# Fitting a minibinder to shikimate kinase

The binder covers two patches on shikimate kinase from Clostridia. One combines histidines, an arginine and neighbouring loop residues; the other is a helical surface where a tyrosine sits among charged side chains.

Target sequence: MRILLVGVSCVGKSTIGKLLAEKLGYKFFDFDFEVEKRMGEHISSIKNRTLSEHGYREEVKHILRDILSEHKDDIVIAMPPSGLFHNYYAIIKKHPDVLTIALKDKAKNIVERLTFYDDESKPIYNVVNEDNKHLYYEDVKKDIEYFGRTYNKAKMQFNLNGMNANDSADALIQVIKQYIEKHDLMKSTNDD

Starting binder, 64 residues: PNIKGKIALVSLLIDIAYSGDKVTEKEFTFRGKYVLDKAGITNPDEVLEEYRDEIQKALKAINQ

This is the structural model for those sequences.
Amino acid sequence: MRILLVGVSCVGKSTIGKLLAEKLGYKFFDFDFEVEKRMGEHISSIKNRTLSEHGYREEVKHILRDILSEHKDDIVIAMPPSGLFHNYYAIIKKHPDVLTIALKDKAKNIVERLTFYDDESKPIYNVVNEDNKHLYYEDVKKDIEYFGRTYNKAKMQFNLNGMNANDSADALIQVIKQYIEKHDLMKSTNDD
Amino acid sequence: PNIKGKIALVSLLIDIAYSGDKVTEKEFTFRGKYVLDKAGITNPDEVLEEYRDEIQKALKAINQ
């Protein structure tokens, strides 16, 4: 199975995706990491020279095509929040076996998961507090509304309901098994 | 004219055109404020009004 995760920033895509891949014995790819690795430059540099978010996605979309060409089975890909925008969605549609999953949660729960890091990848604590929490809450709500329409294009939507990453990965495995069982007759009965 | 704001709004219009979605002027205003804010524009209503006629023409063409 090839699995592609989308969701707003800090919903837990990479953390849950790593755990999901580990539990399934699959390879895990973080799309933004693969962009930087394969292009040999920081995403900020690419965005600066492409001038727009649309131009950026046009520049890097081939990396998704390459990952799907290189790996025909047993992968989990964590996509950016724009992971189902047309630049990527046009590629994804050519691979009908790819299971797209939109991870969803309430803005309140996403705010509680916000993690900030310094230049040494060391967590910075107490960034969100009672004085500024409403600003982060409003930003998360705007992200949910802005990206949310594209997530209806995913084959599956999954509500985290405030679960931690490990419990979320365990619950996802069960939902993925049910999805496979419902669609197994269309794929496995036509072996070869 | 606000060139950084214009680029952000053009990028949004291109995304809408390729999506196949029909987008109302009200929905565009919400999305426009979002992309202008992310581009660091502090006066998004003024930028949206500056390009209002161009936006309306583009949405009409997209929605047909």
């Amino acid at each position: 199975m090839r699995i592609l995760l989308v969701g707003v920033s800090c919903v837990g895509k990479s953390t849950i995706g790593k755990l999901l891949a580990e539990k399934l014995g699959y390879k895990f790819f973080d799309f933004d990491f693969e962009v930087e690795k394969r292009m040999g430059e920081h995403i900020s540099s690419i965005k600066n020279r492409t001038l727009s978010e649309h131009g950026y996605r046009e520049e890097v979309k081939h990396i998704l095509r390459d990952i799907l060409s290189e790996h025909k089975d047993d992968i989990v890909i964590a996509m950016p929040p724009s992971g189902l925008f047309h630049n990527y969605y046009a590629i994804i549609k050519k691979h009908p076996d790819v299971l797209t999953i939109a991870l969803k949660d309430k803005a309140k729960n996403i705010v509680e998961r916000l993690t900030f890091y310094d230049d040494e990848s060391k967590p910075i604590y107490n960034v969100v507090n009672e004085d500024n929490k409403h600003l982060y809450y409003e930003d998360v709500k705007k992200d949910i509304e802005y990206f949310g329409r594209t997530y209806n294009k995913a084959k599956m939507q999954f509500n985290l309901n405030g679960m931690n990453a490990n419990d979320s990965a365990d619950a996802l495995i069960q939902v993925i098994k049910q999805y496979i069982e419902k669609h197994d007759l269309m794929k496995s009965t036509n072996d070869d | 004219p606000n060139i950084k704001g214009k680029i952000a709004l053009v990028s949004l219009l291109i995304d809408i055109a390729y999506s196949g979605d029909k987008v109302t002027e009200k929905e565009f205003t919400f999305r426009g404020k979002y992309v202008l804010d992310k581009a660091g524009i502090t006066n998004p209503d003024e930028v949206l009004e500056e390009y209002r006629d161009e936006i309306q023409k583009a949405l009409k063409a997209i929605n047909q």

Binder helix 1 meets the first patch, around target H54, R57, F85 and H86. Helix 2 meets the second, around target D143, Y146 and R149. All structures and effects here are computed, not measured in an experiment. Each candidate is compared with the reference, the best design so far.

## R31Q

What happens when glutamine replaces R31 in binder helix 2?

Prediction: Binding is expected to stay about the same. Glutamine keeps the packing against target Y146 and R149, and replaces a close approach of positive charges with a hydrogen bond to R149. That looks attractive but brings no clear gain, so the reference stands.

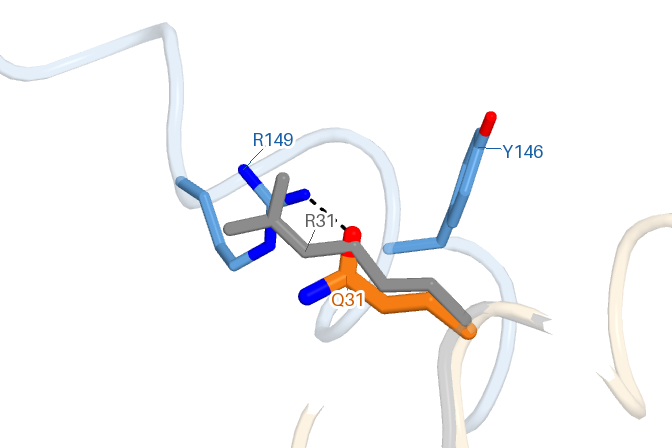
R31Q beside target Y146 and R149, with the old side chain gray, the new one orange and target residues blue. Each close-up shows one of several predicted models, with close polar atoms joined by dashes; the description keeps to bonds found in a majority of the models.

## L12M

How does methionine fare in place of L12 in binder helix 1?

Prediction: The predicted effect is strongly negative. Leucine only grazes target Y146, whereas methionine rests against it. The added contact does not explain the loss, and leucine stays.

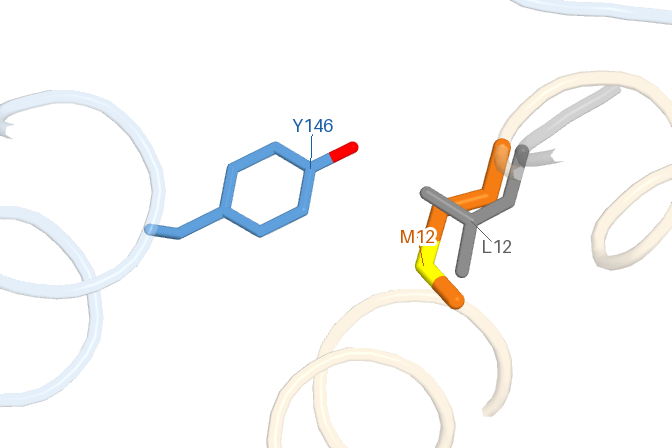
L12M beside target Y146.

## R31Q and A61I

What if R31Q comes with A61I in binder helix 3?

Prediction: The pair is expected to hurt. Binder Q31 lies against target Y146 and R149, this time without the hydrogen bond, and position 61 makes no lasting target contact either way. Since R31Q alone is neutral, the bulkier isoleucine may be unsettling the binder itself. Neither change is kept.

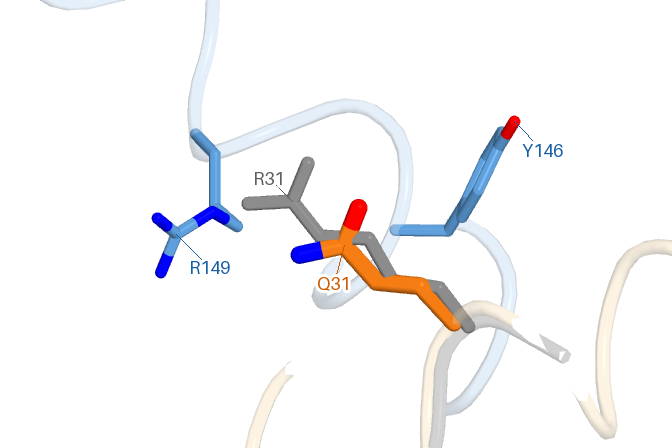
R31Q beside target Y146 and R149.

## Y34F

What follows from turning Y34 in binder helix 2 into phenylalanine?

Prediction: This is predicted to impair binding severely. Tyrosine nestles against target K142, D143 and Y146 and hydrogen-bonds to D143. Phenylalanine lacks only the hydroxyl, yet the candidate cannot be placed reliably on the target, suggesting that this bond anchors the helix.

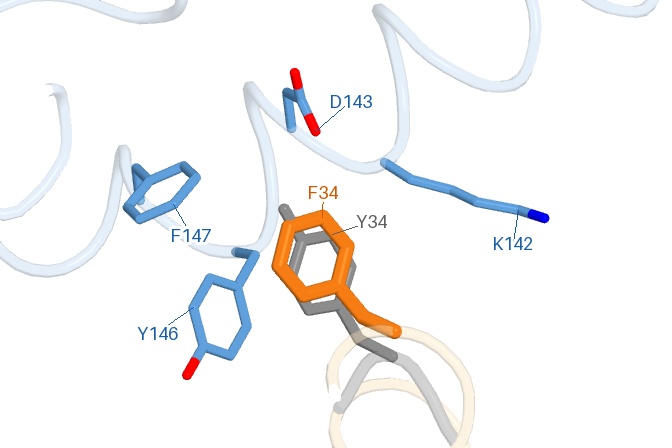
Y34F with target K142, D143, Y146 and F147.

## Y34H

How does histidine do at the same binder position?

Prediction: It is expected to hurt greatly, and the binding arrangement is again uncertain. Histidine can form hydrogen bonds, but it is shorter and probably cannot reach target D143 while packing as tyrosine does. Y34 stays.

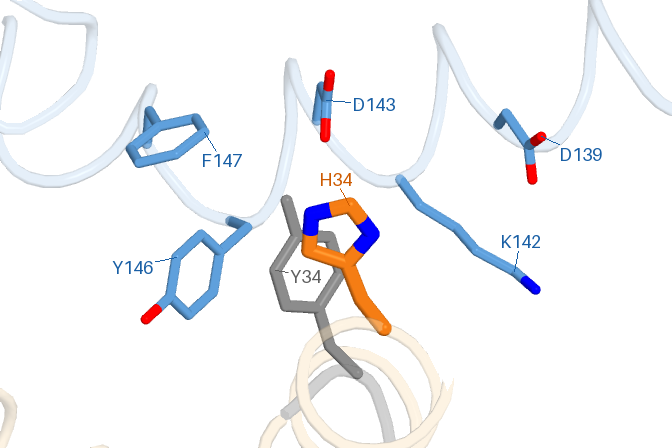
Y34H with target D139, K142, D143, Y146 and F147.

## E27A

What does alanine do in place of E27 in binder helix 2?

Prediction: The predicted effect is negative. Glutamate forms a salt bridge with target R149, while the small, uncharged alanine makes no persistent contact. Losing that charge pair is the likely cost, and E27 is retained.

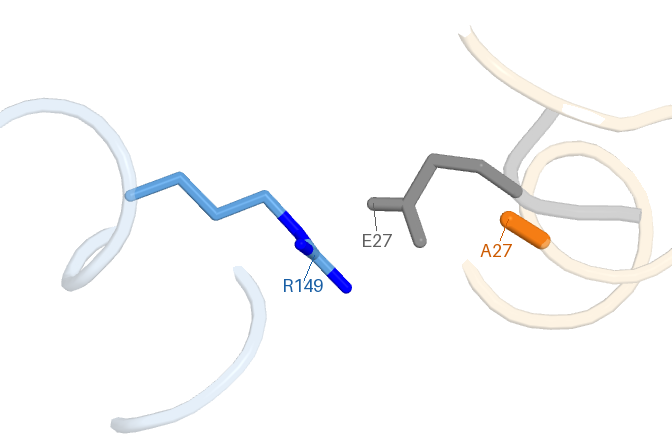
E27A beside target R149.

## R31Q and Q56E

What if R31Q comes with Q56E in binder helix 3?

Prediction: Together they are predicted to improve binding. Binder Q31 still touches target Y146, and the positive charge beside target R149 is gone. Position 56 has no stable target contact before or after. A more negative binder may suit this site's basic residues, but R31Q alone is neutral and Q56E is not tested alone, so neither earns separate credit. Both enter the reference.

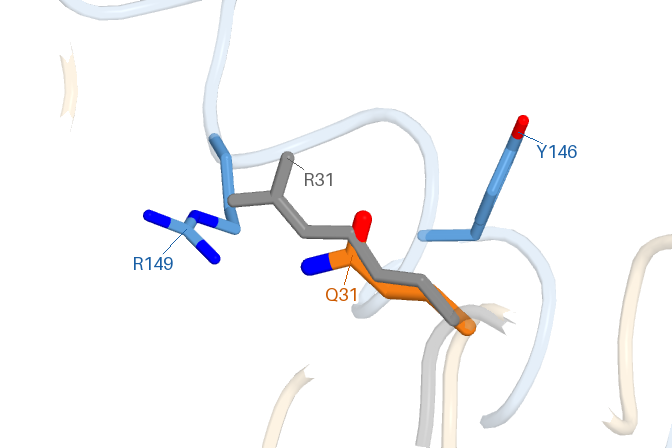
R31Q with target Y146 and R149.

## V10S

How does serine compare with V10 in binder helix 1?

Prediction: The change is expected to help. Neither valine nor the smaller, polar serine touches the target consistently, so the contacts leave this gain unexplained. S10 is carried forward.

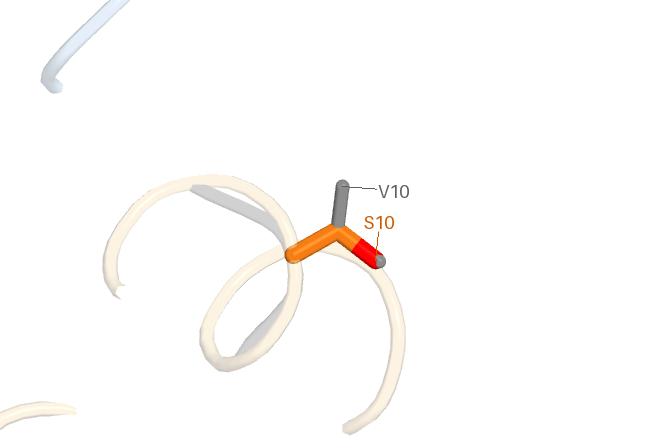
V10S, with no target residue near enough to draw.

## D21Y

What happens when D21, in a binder loop, becomes tyrosine?

Prediction: The predicted effect is roughly neutral. Aspartate has no regular target partner. Tyrosine leans on target R149 and K153 and hydrogen-bonds to the R149 backbone, while the backbone of binder K22 also bonds to R149. Extra contacts need not mean a better design, and D21 stays.

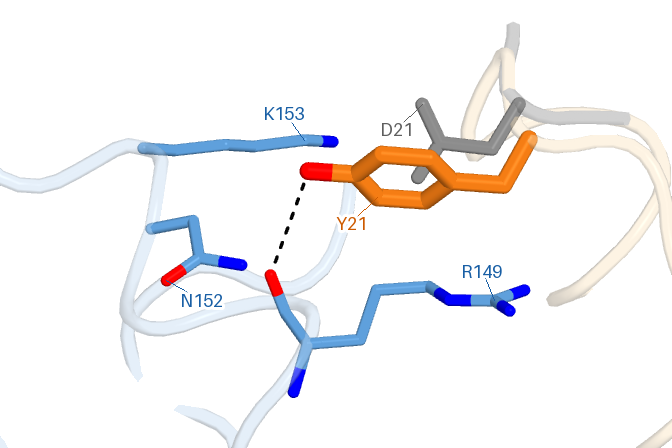
D21Y with target R149, N152 and K153.

## D53E

What comes of lengthening D53 to glutamate in binder helix 3?

Prediction: Little difference in binding is expected. The charge is conserved and neither side chain engages the target steadily, which fits the result. The reference is unchanged.

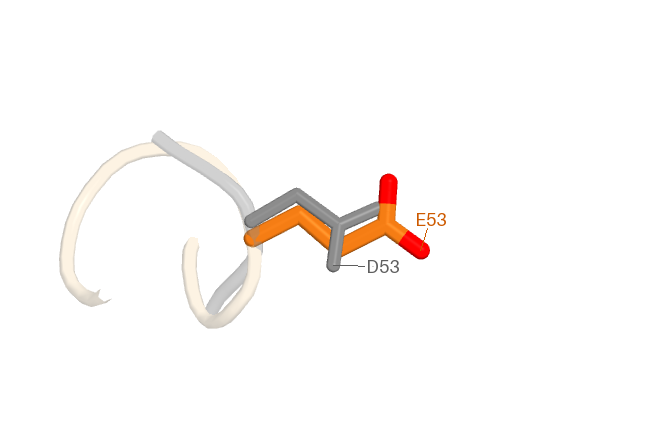
D53E, with no target residue close enough to show.

## I7M and D15E

How do I7M and D15E fare together in binder helix 1?

Prediction: They are predicted to impair binding greatly. Methionine shifts the packing at position 7 from target S52 to L51. Glutamate stays against target F85 and bonds to the H86 backbone, but loses aspartate's hydrogen bond to H54 and salt bridge with R57. Those losses are a plausible cause, though the changes are not separated. Both are dropped.

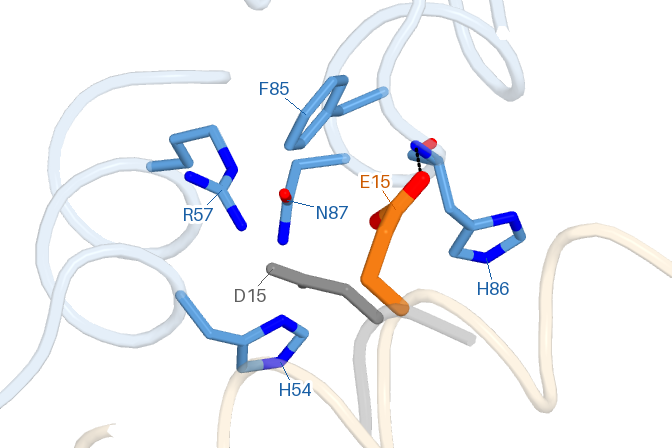
D15E with target H54, R57, F85, H86 and N87.

## Y18E

What if glutamate replaces Y18 in binder helix 1?

Prediction: The predicted effect is positive. Glutamate preserves the packing against target H54 and H86 and gains a hydrogen bond to H54, while binder D15 loses its own. A carboxylate here may be a better partner for that histidine than the aromatic ring. E18 joins the reference.

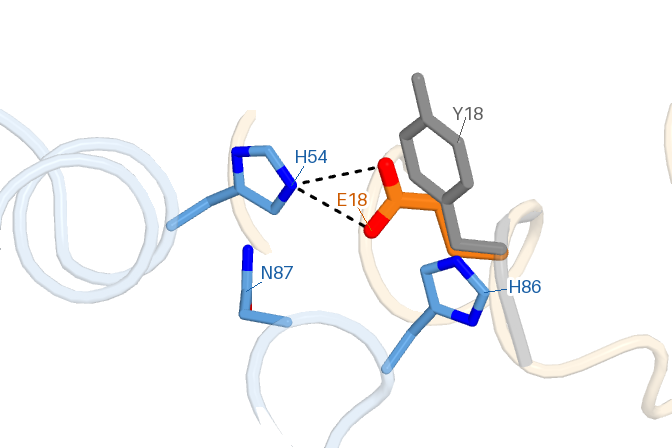
Y18E with target H54, H86 and N87.

## D15K and Q31L

What results from D15K in binder helix 1 plus Q31L in helix 2?

Prediction: The pair is expected to hurt badly. In the reference, D15 pairs with target R57 and touches F85, while Q31 rests on target Y146. The candidate has no dependable placement. Lysine could repel R57, but leucine may share the blame. Neither is kept.

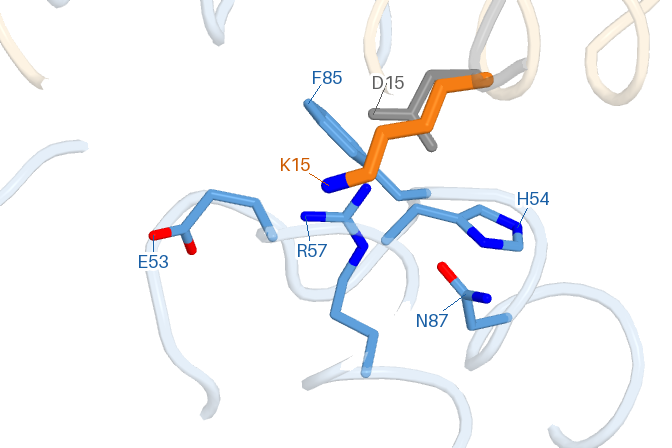
D15K, laid onto the earlier design's pose, with target E53, H54, R57, F85 and N87.

## Y34K

How does lysine do in place of binder Y34?

Prediction: A large negative effect is predicted, and the binder's position becomes uncertain. Lysine could in principle pair with target D143, but it has no ring to lay against K142 and Y146. Alongside Y34F and Y34H, this suggests that the site needs both ring and hydroxyl. Tyrosine remains.

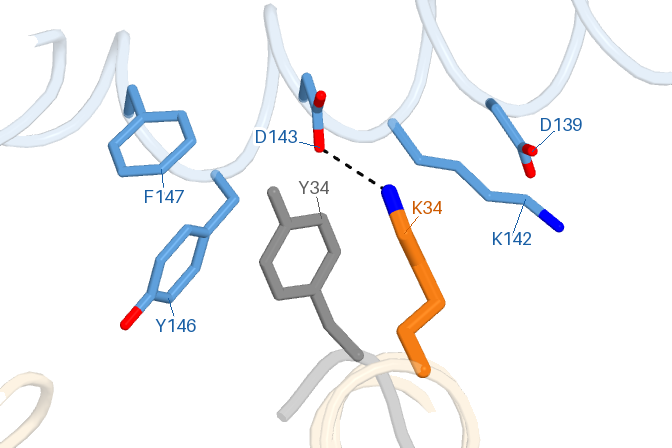
Y34K with target D139, K142, D143, Y146 and F147.

## I7F

What does phenylalanine do in place of I7 in binder helix 1?

Prediction: Modelled binding is essentially unchanged. Contact moves from target S52 to its loop neighbour L51, apparently an even trade. The reference keeps I7.

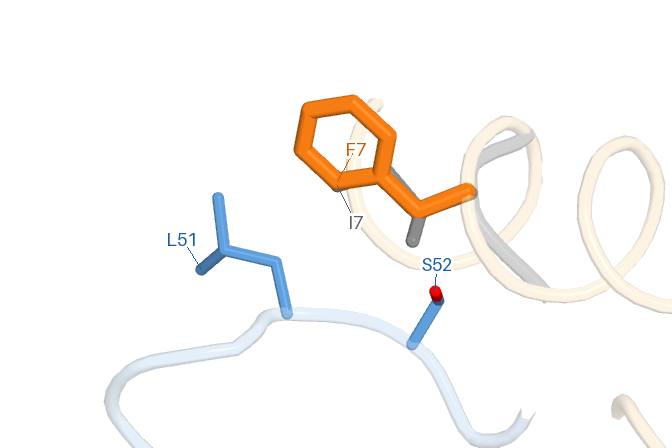
I7F beside target L51 and S52.

## I14M

What if I14 in binder helix 1 becomes methionine?

Prediction: This is expected neither to help nor to hurt. Both hydrophobic side chains lie against target H54 and seem to do the same job. I14 stays.

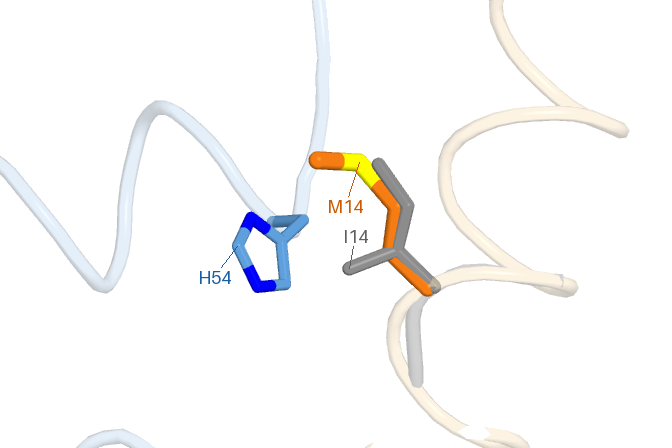
I14M beside target H54.

## L12I and V35Y

How do L12I in binder helix 1 and V35Y in helix 2 combine?

Prediction: They are predicted to impair binding sharply. In the reference, L12 and V35 both sit against target Y146; I12 only brushes it. Y35 touches target Y146 and F147 and hydrogen-bonds to D143. Elsewhere, binder I7 reaches target L51 and binder Y34 bonds to the backbone of target D139, but binder F30 and Y34 both lose their packing on Y146. Disrupting that cluster may outweigh the gains, although neither change is isolated. Both are discarded.

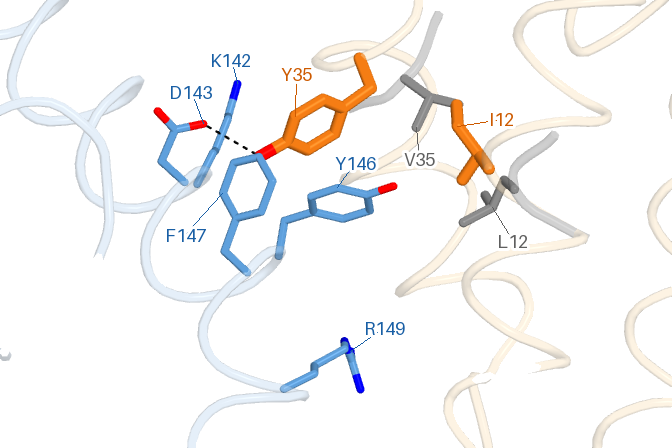
V35Y and L12I with target K142, D143, Y146, F147 and R149.

## The resulting design

The best design carries V10S, Y18E, R31Q and Q56E. It is predicted to bind far better than the start, with a confidently modelled interface.

Final sequence: PNIKGKIALSSLLIDIAESGDKVTEKEFTFQGKYVLDKAGITNPDEVLEEYRDEIEKALKAINQ

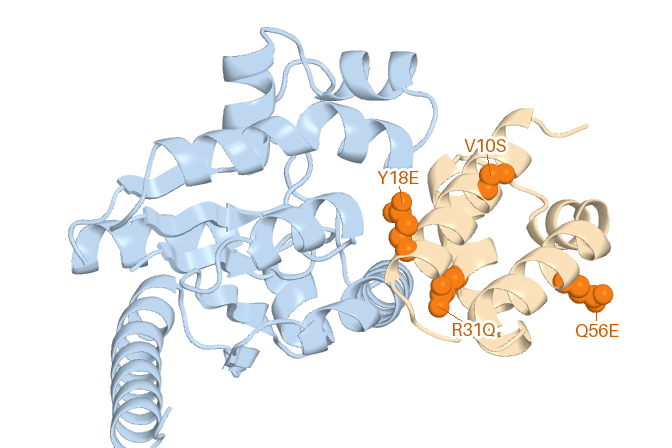
The final complex, target pale blue and binder pale orange, with side chains that differ from the start as orange spheres.

## What this target wants

On binder helix 1, the predictions favor acidic side chains: aspartate at 15 against target R57 and F85, and glutamate at 18 against target H54 and H86. Binder S11 bonds to the H54 backbone, while positions 7 and 14 each accept more than one hydrophobic residue.

On helix 2, they favor tyrosine at 34, bonded to target D143, with binder F30, Q31, Y34 and V35 joining L12 around target Y146. Glutamate at 27 is preferred over alanine in the starting design, although its salt bridge is absent from the final interface. Away from direct contact, S10 is favored, as is E56 together with Q31.

The predictions argue against replacing binder Y34 or putting methionine at 12. Less directly, through paired changes, they also warn against lengthening D15, reversing its charge or crowding the cluster around target Y146.